Nanobody design against a Pseudomonas NIPSNAP domain-containing protein

An arginine stood out at this site on the target, a NIPSNAP domain-containing protein from Pseudomonas. It placed a positive charge on a strand among aromatic side chains, next to a largely helical surface. All structures and binding changes here came from computational modelling of the interface, and none was measured.

Target sequence: MITCHVKYVIDPYQVPAFESYSRHWIRVVTRMGGNHHGYFLPAEGANNIAYCLFSFSSLADYEQYRREAGVDPECVQLVTQATEQKLILSYERSFLRPILD

Starting nanobody: EVQLLESGGGEVQPGGSLRLSCAASGFTLSSSRTSWYRQAPGKQREWVSYITKEGQTYYAESVKGRFTISRDNAKNTLYLQMSSLRAEDTAVYYCAKIDFDDDGGFPFLADIVWGQGTLVTVKP

The predicted pose of the binder on its target:
Amino acid sequence: MITCHVKYVIDPYQVPAFESYSRHWIRVVTRMGGNHHGYFLPAEGANNIAYCLFSFSSLADYEQYRREAGVDPECVQLVTQATEQKLILSYERSFLRPILD
Amino acid sequence: EVQLLESGGGEVQPGGSLRLSCAASGFTLSSSRTSWYRQAPGKQREWVSYITKEGQTYYAESVKGRFTISRDNAKNTLYLQMSSLRAEDTAVYYCAKIDFDDDGGFPFLADIVWGQGTLVTVKP
């Protein structure tokens, strides 16, 4: 099992729009065979940092998800809208070995 | 320089048909994701249809069965064939070139180039 961790630098004036974006991504990852552990939005401290975590059985399954997401119309629409709205200023993506027991 | 030039808009009666064209220059259509969007007065731009690099086609639910996206690689031109047009299809139609920042998979960001748009009016 492999866990994808994403750190976002987001526009602090558009947190509600990022929340809507995030809810759509939870659904997308789930329907594409992933286990989404949620988005974590600014609460206390930095007002522009958000995180998400989701897992696949392997890096190969993650790669298949990436390929499908790259052609999926909902995914393309989400990325296009987020880009046009400048919701996300930058991001870091990391792959981690989970301990969930 | 990447450019997209839409044409073929006009006035049409309900139930009518229209074909939009988008001439591309500065890149090869089959090397990018290309899409049609539309914007009705006072509304946000919304996705209509897109075609993958491999030629697979996708449609918004509101246009499925009525609109067909296609491309002619020899003419480097993207098309949208519209039929069974309705008043709610009245909008400025845009073509777009969409390049993801992760060139082998799912990206978080994209570079988007828009055309200037072509107006479609479906008369009541």
């Amino acid at each position: 099992m492999i866990t994808c961790h994403v750190k976002y630098v987001i526009d602090p004036y558009q947190v509600p729009a990022f929340e809507s974006y995030s809810r759509h991504w939870i659904r997308v990852v789930t329907r594409m065979g992933g286990n989404h552990h949620g988005y974590f939005l600014p609460a206390e401290g930095a007002n522009n940092i958000a995180y998400c975590l989701f897992s696949f059985s392997s890096l190969a399954d993650y790669e298949q998800y990436r390929r499908e997401a790259g052609v999926d119309p909902e995914c393309v629409q989400l990325v296009t809208q987020a880009t046009e709205q400048k919701l996300i200023l930058s991001y870091e993506r990391s792959f981690l070995r989970p301990i969930l027991d | 320089e990447v450019q997209l030039l839409e044409s073929g808009g006009g006035e049409v009666q309900p139930g009518g048909s229209l074909r939009l064209s988008c001439a591309a220059s500065g890149f090869t259509l089959s090397s990018s994701r290309t899409s049609w969007y539309r914007q009705a007065p006072g509304k946000q731009r919304e996705w209509v249809s897109y075609i993958t690099k491999e030629g697979q086609t996708y449609y918004a639910e509101s246009v499925k069965g009525r609109f067909t996206i296609s491309r002619d690689n020899a003419k480097n031109t993207l098309y949208l064939q519209m039929s069974s047009l309705r008043a709610e299809d009245t909008a400025v139609y845009y073509c777009a070139k969409i390049d993801f920042d992760d060139d082998g998979g799912f990206p978080f960001l994209a570079d988007i180039v828009w055309g200037q748009g072509t107006l479609v009016t479906v008369k009541p």

That arginine, target R93, began in a salt bridge with binder D102, part of a CDR3 loop that reached across both strands and helices. The binder's CDR1, CDR2 and framework met the target between G70 and E84. Each mutant was built on the best design so far and compared with it. All changes were in the binder.

1. I'd call G105E neutral for predicted binding. The CDR3 glycine had only grazed target R66, whereas the glutamate formed a salt bridge with target R93 and a hydrogen bond to target Y91. Binder D101 lost its own hydrogen bond to that tyrosine, so gain and loss may have cancelled. The change was not kept.

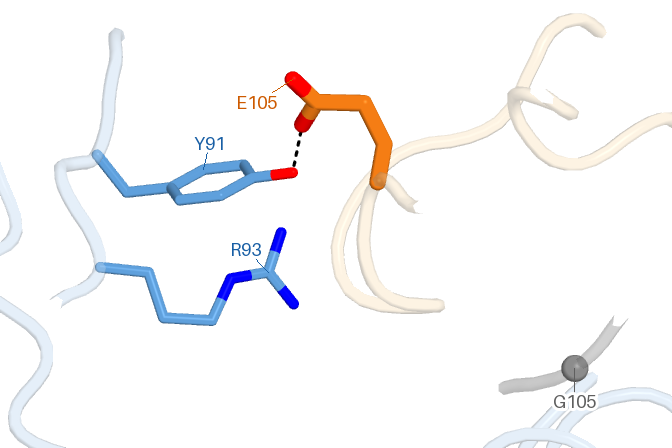
G105E beside target Y91 and R93, with the old side chain gray, the new one orange and target residues blue. Only one of the repeated predictions is pictured each time, with dashes for its possible hydrogen bonds; the text follows the consensus of the predictions, so the two can differ.

2. Swapping in I98Y/F106I/P107M gave a far weaker predicted binder. In CDR3, F106 had rested against target W25, R66 and A69, while I98 and P107 had only skimmed a target helix. The mutant could not be placed reliably, so contacts could not explain the loss.

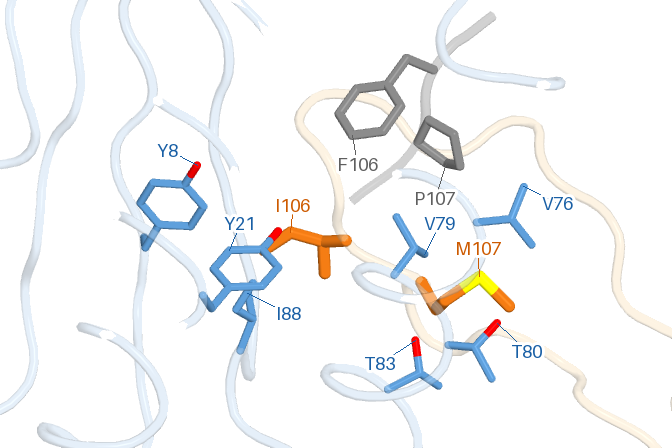
F106I/P107M laid onto the earlier pose, with target Y8, Y21, V79 and I88.

3. Note on G104A: predicted binding stayed put. The glycine had lightly touched target R66, and the alanine made a backbone hydrogen bond to target R93. This part of CDR3 apparently had room for a methyl group without profiting from it. The starting design remained the best so far.

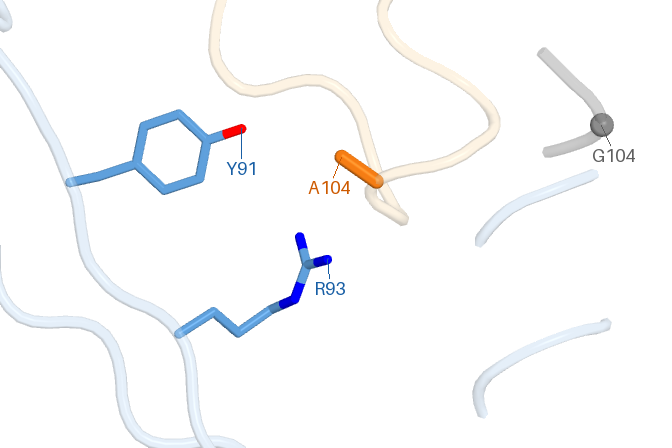
G104A with target Y91 and R93.

4. I'd call Y58W/F106E/F108Y/A110Y a loser for predicted binding. Before the changes, binder Y58 had lain against target P73, binder F108 against target V6, Y8 and Y91, and the backbone of binder A110 had bonded to target T83. No dependable pose emerged afterwards. A charge at binder position 106, near target W25, might have been costly, but that was only a guess.

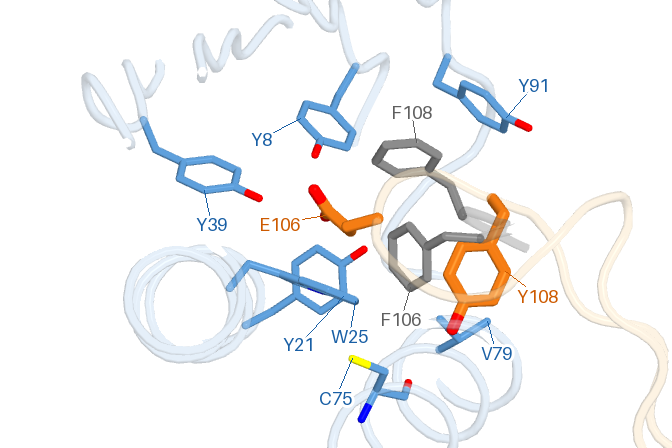
F106E/F108Y laid onto the earlier pose, with target Y8, W25, V79 and Y91.

5. Swapping in D103E gave a stronger predicted binder, and the change was carried forward. Neither acid held a steady contact with the target, but binder I98 now settled against target V76. The longer side chain may have acted indirectly, by adjusting how CDR3 lay.

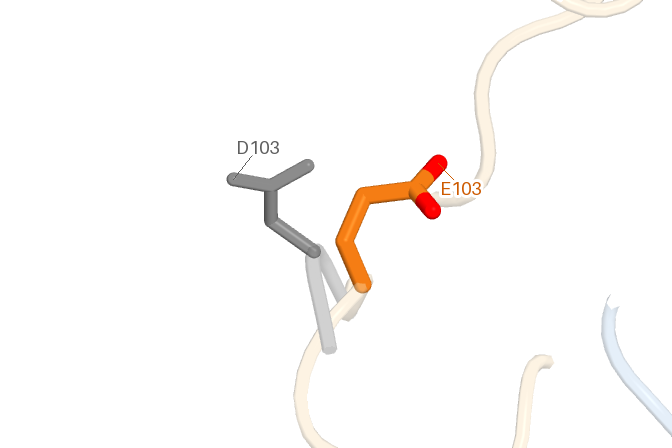
D103E, with no target residue close enough to draw.

6. Note on G105V: predicted binding went down. The valine pressed against target R66 and R93, which the glycine had merely brushed, so contacts alone did not explain the decline. Since glutamate had been tolerated here, valine's branching near the backbone, or its nonpolar surface between arginines, seemed a likelier cause than size.

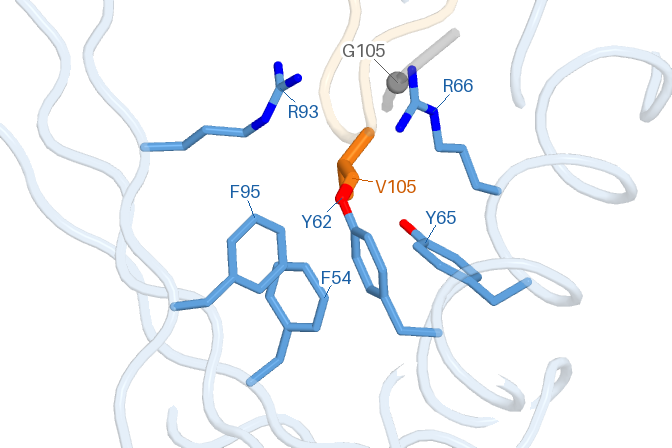
G105V with target Y62, Y65, R66 and R93.

7. I'd count G105A/F106Y/P107A as a predicted loss. Binder residue 106 left target W25 and A69 for target Y62 and R93, binder A105 took up target A69, and binder residue 107 loosened its hold on target V79. In CDR2, the Y50 hydrogen bond slid from the backbone of target V71 to that of G70. Together, these modest changes appeared to reseat the binder less favorably.

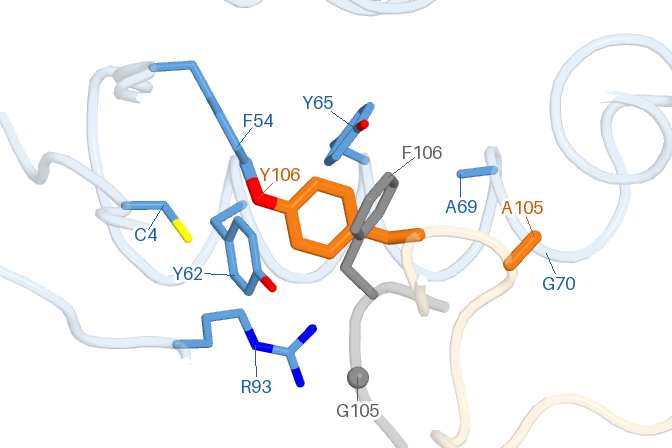
G105A/F106Y with target Y62, A69 and R93.

8. Swapping in R33N left the binder weaker in the model. The CDR1 arginine had hydrogen-bonded to the backbone of target G70 and leaned on target V76, but the asparagine made no lasting contact, probably for lack of reach. Binder Y50 also lost its bond to target V71. New framework hydrogen bonds to target Q77 and T80 evidently did not compensate.

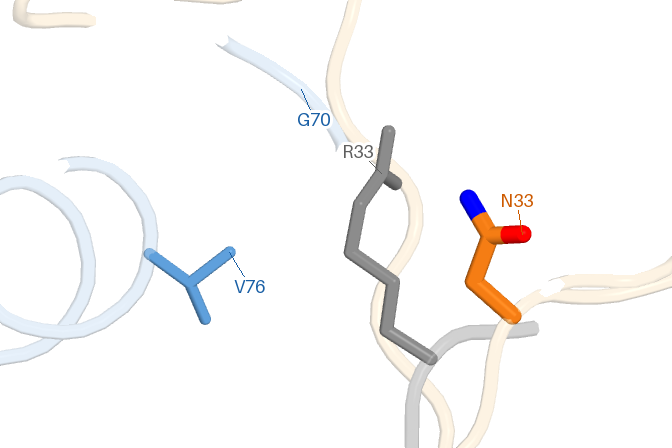
R33N with target G70 and V76.

9. Note on Y50F/D102W/F106W/F108I: predicted binding fell. Binder W106 spread across target W25, V29, F54, Y62 and Y65, and binder I108 stayed on the strands. However, binder F50 lacked the hydroxyl that had bonded to target V71, and binder W102 could not keep the salt bridge to target R93. The polar losses may have outweighed the added packing.

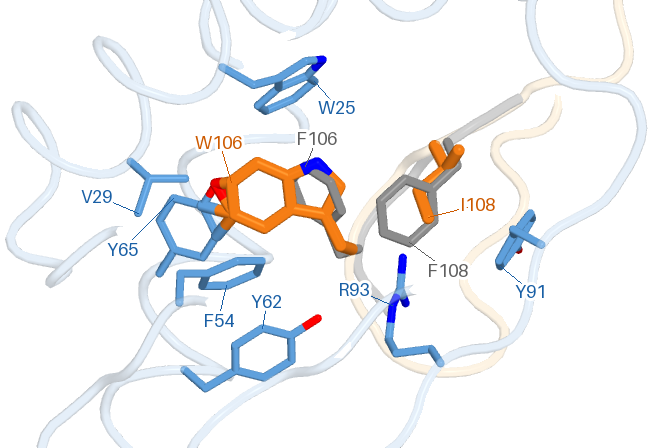
F106W/F108I with target W25, F54, Y65 and Y91.

10. I'd call T52S/Q56R/Y58F/P107G a predicted winner, and it became the best design so far. In CDR2, R56 and F58 both gained contact with target V71, which S52, like the threonine before it, only grazed. In CDR3, G107 gave up the proline's packing against target V79, while F106 gained target R66 and G70. Better cover of the target valine or a freer loop could have helped, but no change was tested alone.

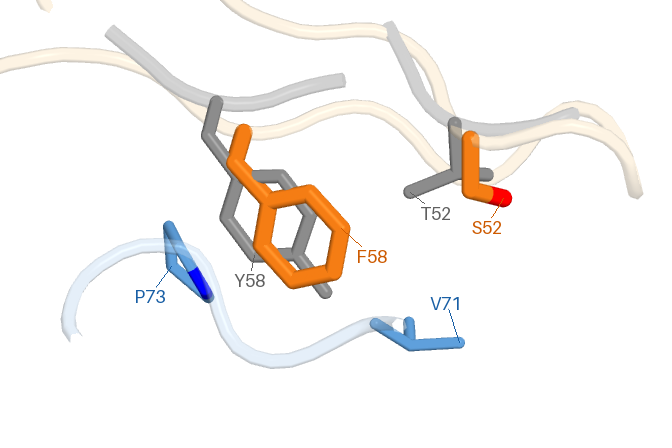
T52S/Y58F with target V71 and P73.

11. Swapping in S52G/R56W/F100I/F106M made predicted binding far weaker. Binder positions 52, 56 and 58 all came away from target V71. Binder I100 kept target V76 but lost G70 and V79, and binder M106 retained only a backbone hydrogen bond to target R93. Losing packing from CDR2 and CDR3 at once probably accounted for the size of the drop.

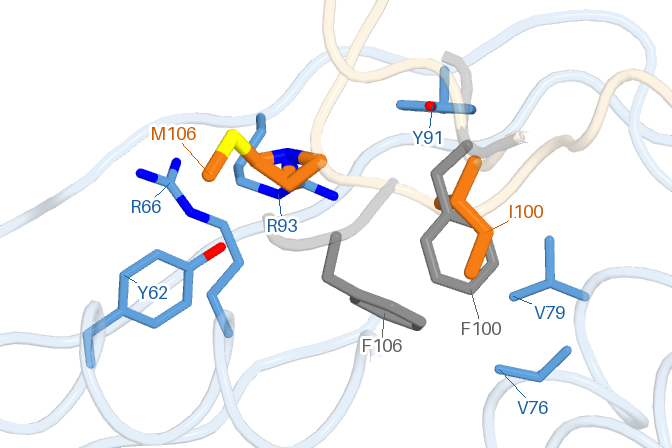
F100I/F106M with target R66, V76, V79 and R93.

12. Note on D102Y/G104E/F108V: computed binding declined. Binder D102 had by now been bridging target R66 and R93, which an uncharged tyrosine could not do. Binder E104 lost the glycine's backbone bond to target R66, and binder V108 kept target Y91 but not V6, W25 or R93. Any of these losses could have contributed.

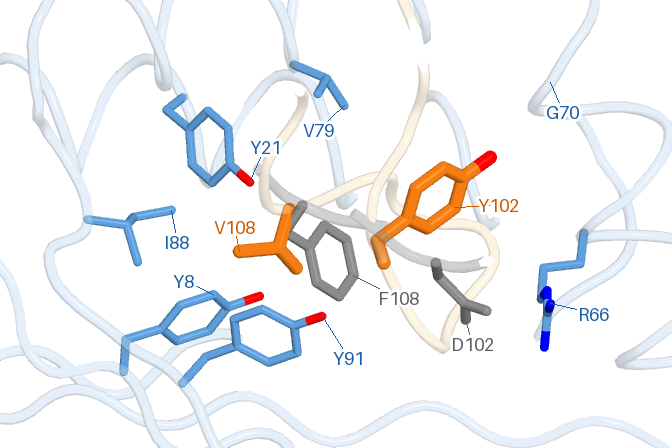
D102Y/F108V with target Y8, R66 and Y91.

13. I'd call F58V/D101M/I112H a heavy loser for predicted binding. Binder F58 had covered target V71 and P73, binder D101 had hydrogen-bonded to target Y91, and binder I112 had nestled against target T80, T83 and E84. The changes thus hit separate parts of the interface, but the resulting pose was too uncertain to show which mattered.

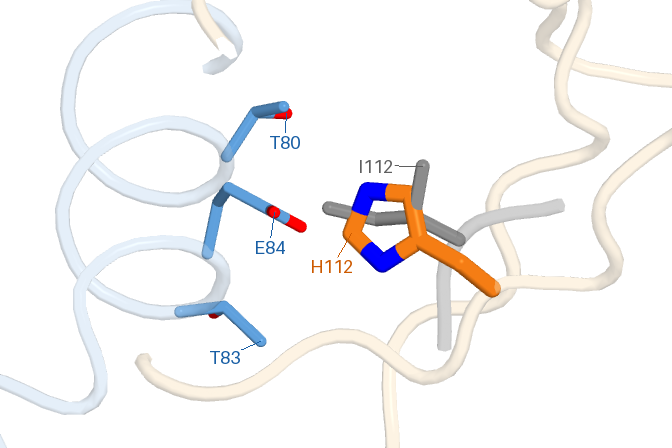
I112H with target T80, T83 and E84.

14. Swapping in R33I/G107F/L109M/I112V produced a weaker predicted binder. Binder F107 found target W25, Y62, Y65 and A69, but the salt bridges from binder D102 disappeared. Binder I33 could not hydrogen-bond to target G70, binder M109 lost target I88, and binder V112 hardly reached the helix. The new ring apparently could not repay those losses.

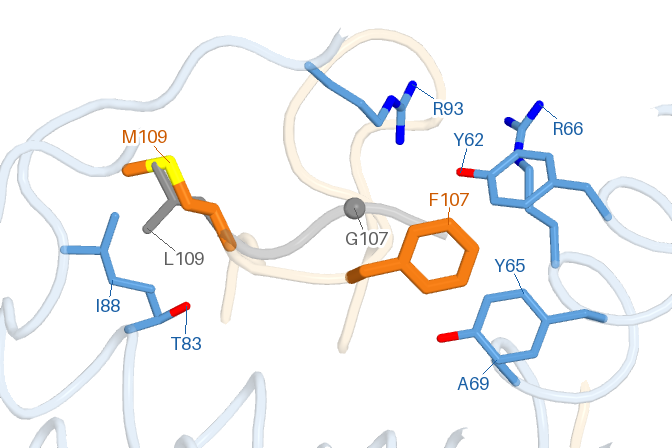
G107F/L109M with target Y62, Y65, A69 and I88.

15. Note on Y50W/F58D/G107R/L109K: predicted binding dropped sharply. Binder Y50 and F58 had sat on target V71 and P73, and binder L109 on target I88 and Y91. Putting charges against these largely nonpolar patches was a plausible cause, as was losing the tyrosine hydroxyl, though no trustworthy pose was available to check either idea.

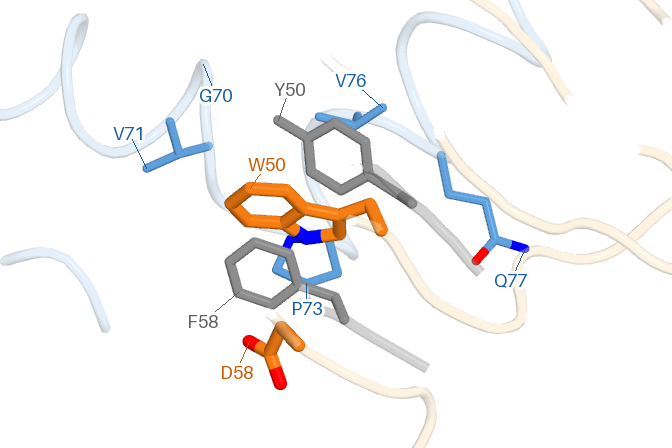
Y50W/F58D with target V71, P73 and V76.

16. I'd count R56Y/G105E/G107F/A110N as a large predicted loss. Binder R56 had lain against target V71, and binder A110 had bonded to target T83 through its backbone. Replacing both glycines may have restricted CDR3, although G105E alone had been neutral in the starting design. With the mutant's placement unresolved, the cause stayed open.

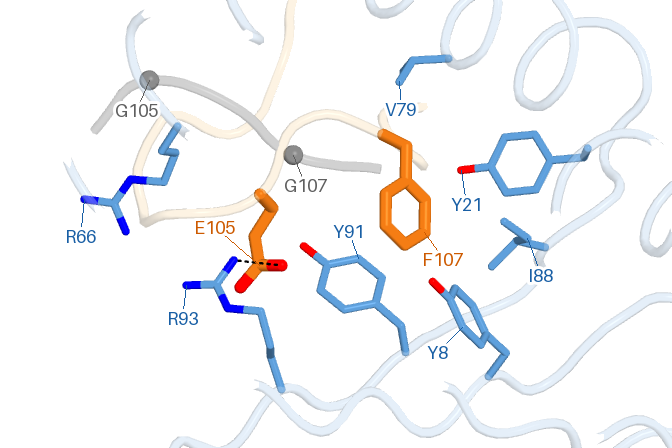
G105E/G107F with target Y21, R66, Y91 and R93.

17. Swapping in T34M/F106A/F108T gave a far stronger predicted binder, and the changes were kept. Both phenylalanines had made broad contact with the target. Now binder A106 touched target W25 and F54, with backbone hydrogen bonds to target Y65 and R93, while binder T108 met target V79 and hydrogen-bonded to target R93. New bonds also joined the binder G107 backbone to target Y21 and binder D102 to target Y91. The smaller side chains may have let the loop itself settle closer. Binder M34, in CDR1, made no steady contact, but an indirect contribution could not be excluded.

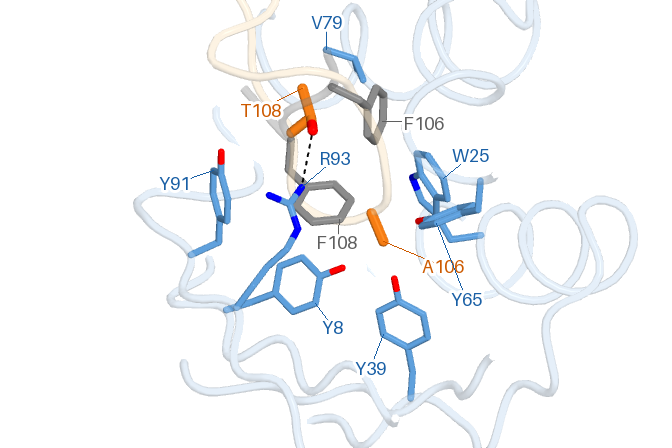
F106A/F108T with target W25, Y65, V79 and R93.

This last mutant was the best overall. It carried T34M/T52S/Q56R/Y58F/D103E/F106A/P107G/F108T, had a confidently modelled interface and was predicted to bind far better than the start.

Final nanobody: EVQLLESGGGEVQPGGSLRLSCAASGFTLSSSRMSWYRQAPGKQREWVSYISKEGRTFYAESVKGRFTISRDNAKNTLYLQMSSLRAEDTAVYYCAKIDFDDEGGAGTLADIVWGQGTLVTVKP

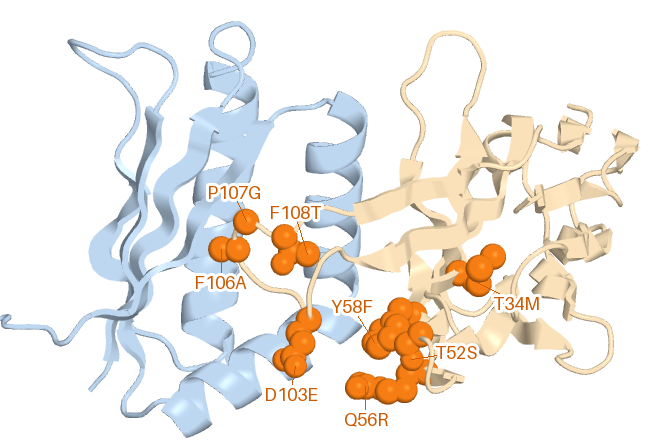
The whole final complex, with the target pale blue, the binder pale orange and side chains that differ from the start as orange spheres.

Along target G70 to V79, the predictions favored nonpolar cover combined with hydrogen bonds to the target backbone. Binder R33 and Y50 supplied the bonds, and binder W47, Y50, R56, F58 and F100 supplied the cover. Further along, the binder's hydrophobic L109, I112 and W114 covered target T80 to Y91. Facing target R66, Y91 and R93, the predictions favored acids at binder positions 101 to 103, with aspartate at 102 bridging the arginines and glutamate preferred to aspartate at 103.

Near the target's aromatic cluster, they favored a compact binder loop with glycines at 104, 105 and 107, alanine at 106 and threonine at 108. That support applied to the combination, since other reductions in size at 106 or 108 appeared in losing mutants. The clearest changes to avoid were R33N and G105V, each of which lowered predicted binding alone. Combined mutants argued more tentatively against removing the acid at binder position 102, losing the hydroxyl at 50, placing charges at 58 or 109, and adding bulk at 106 or 107.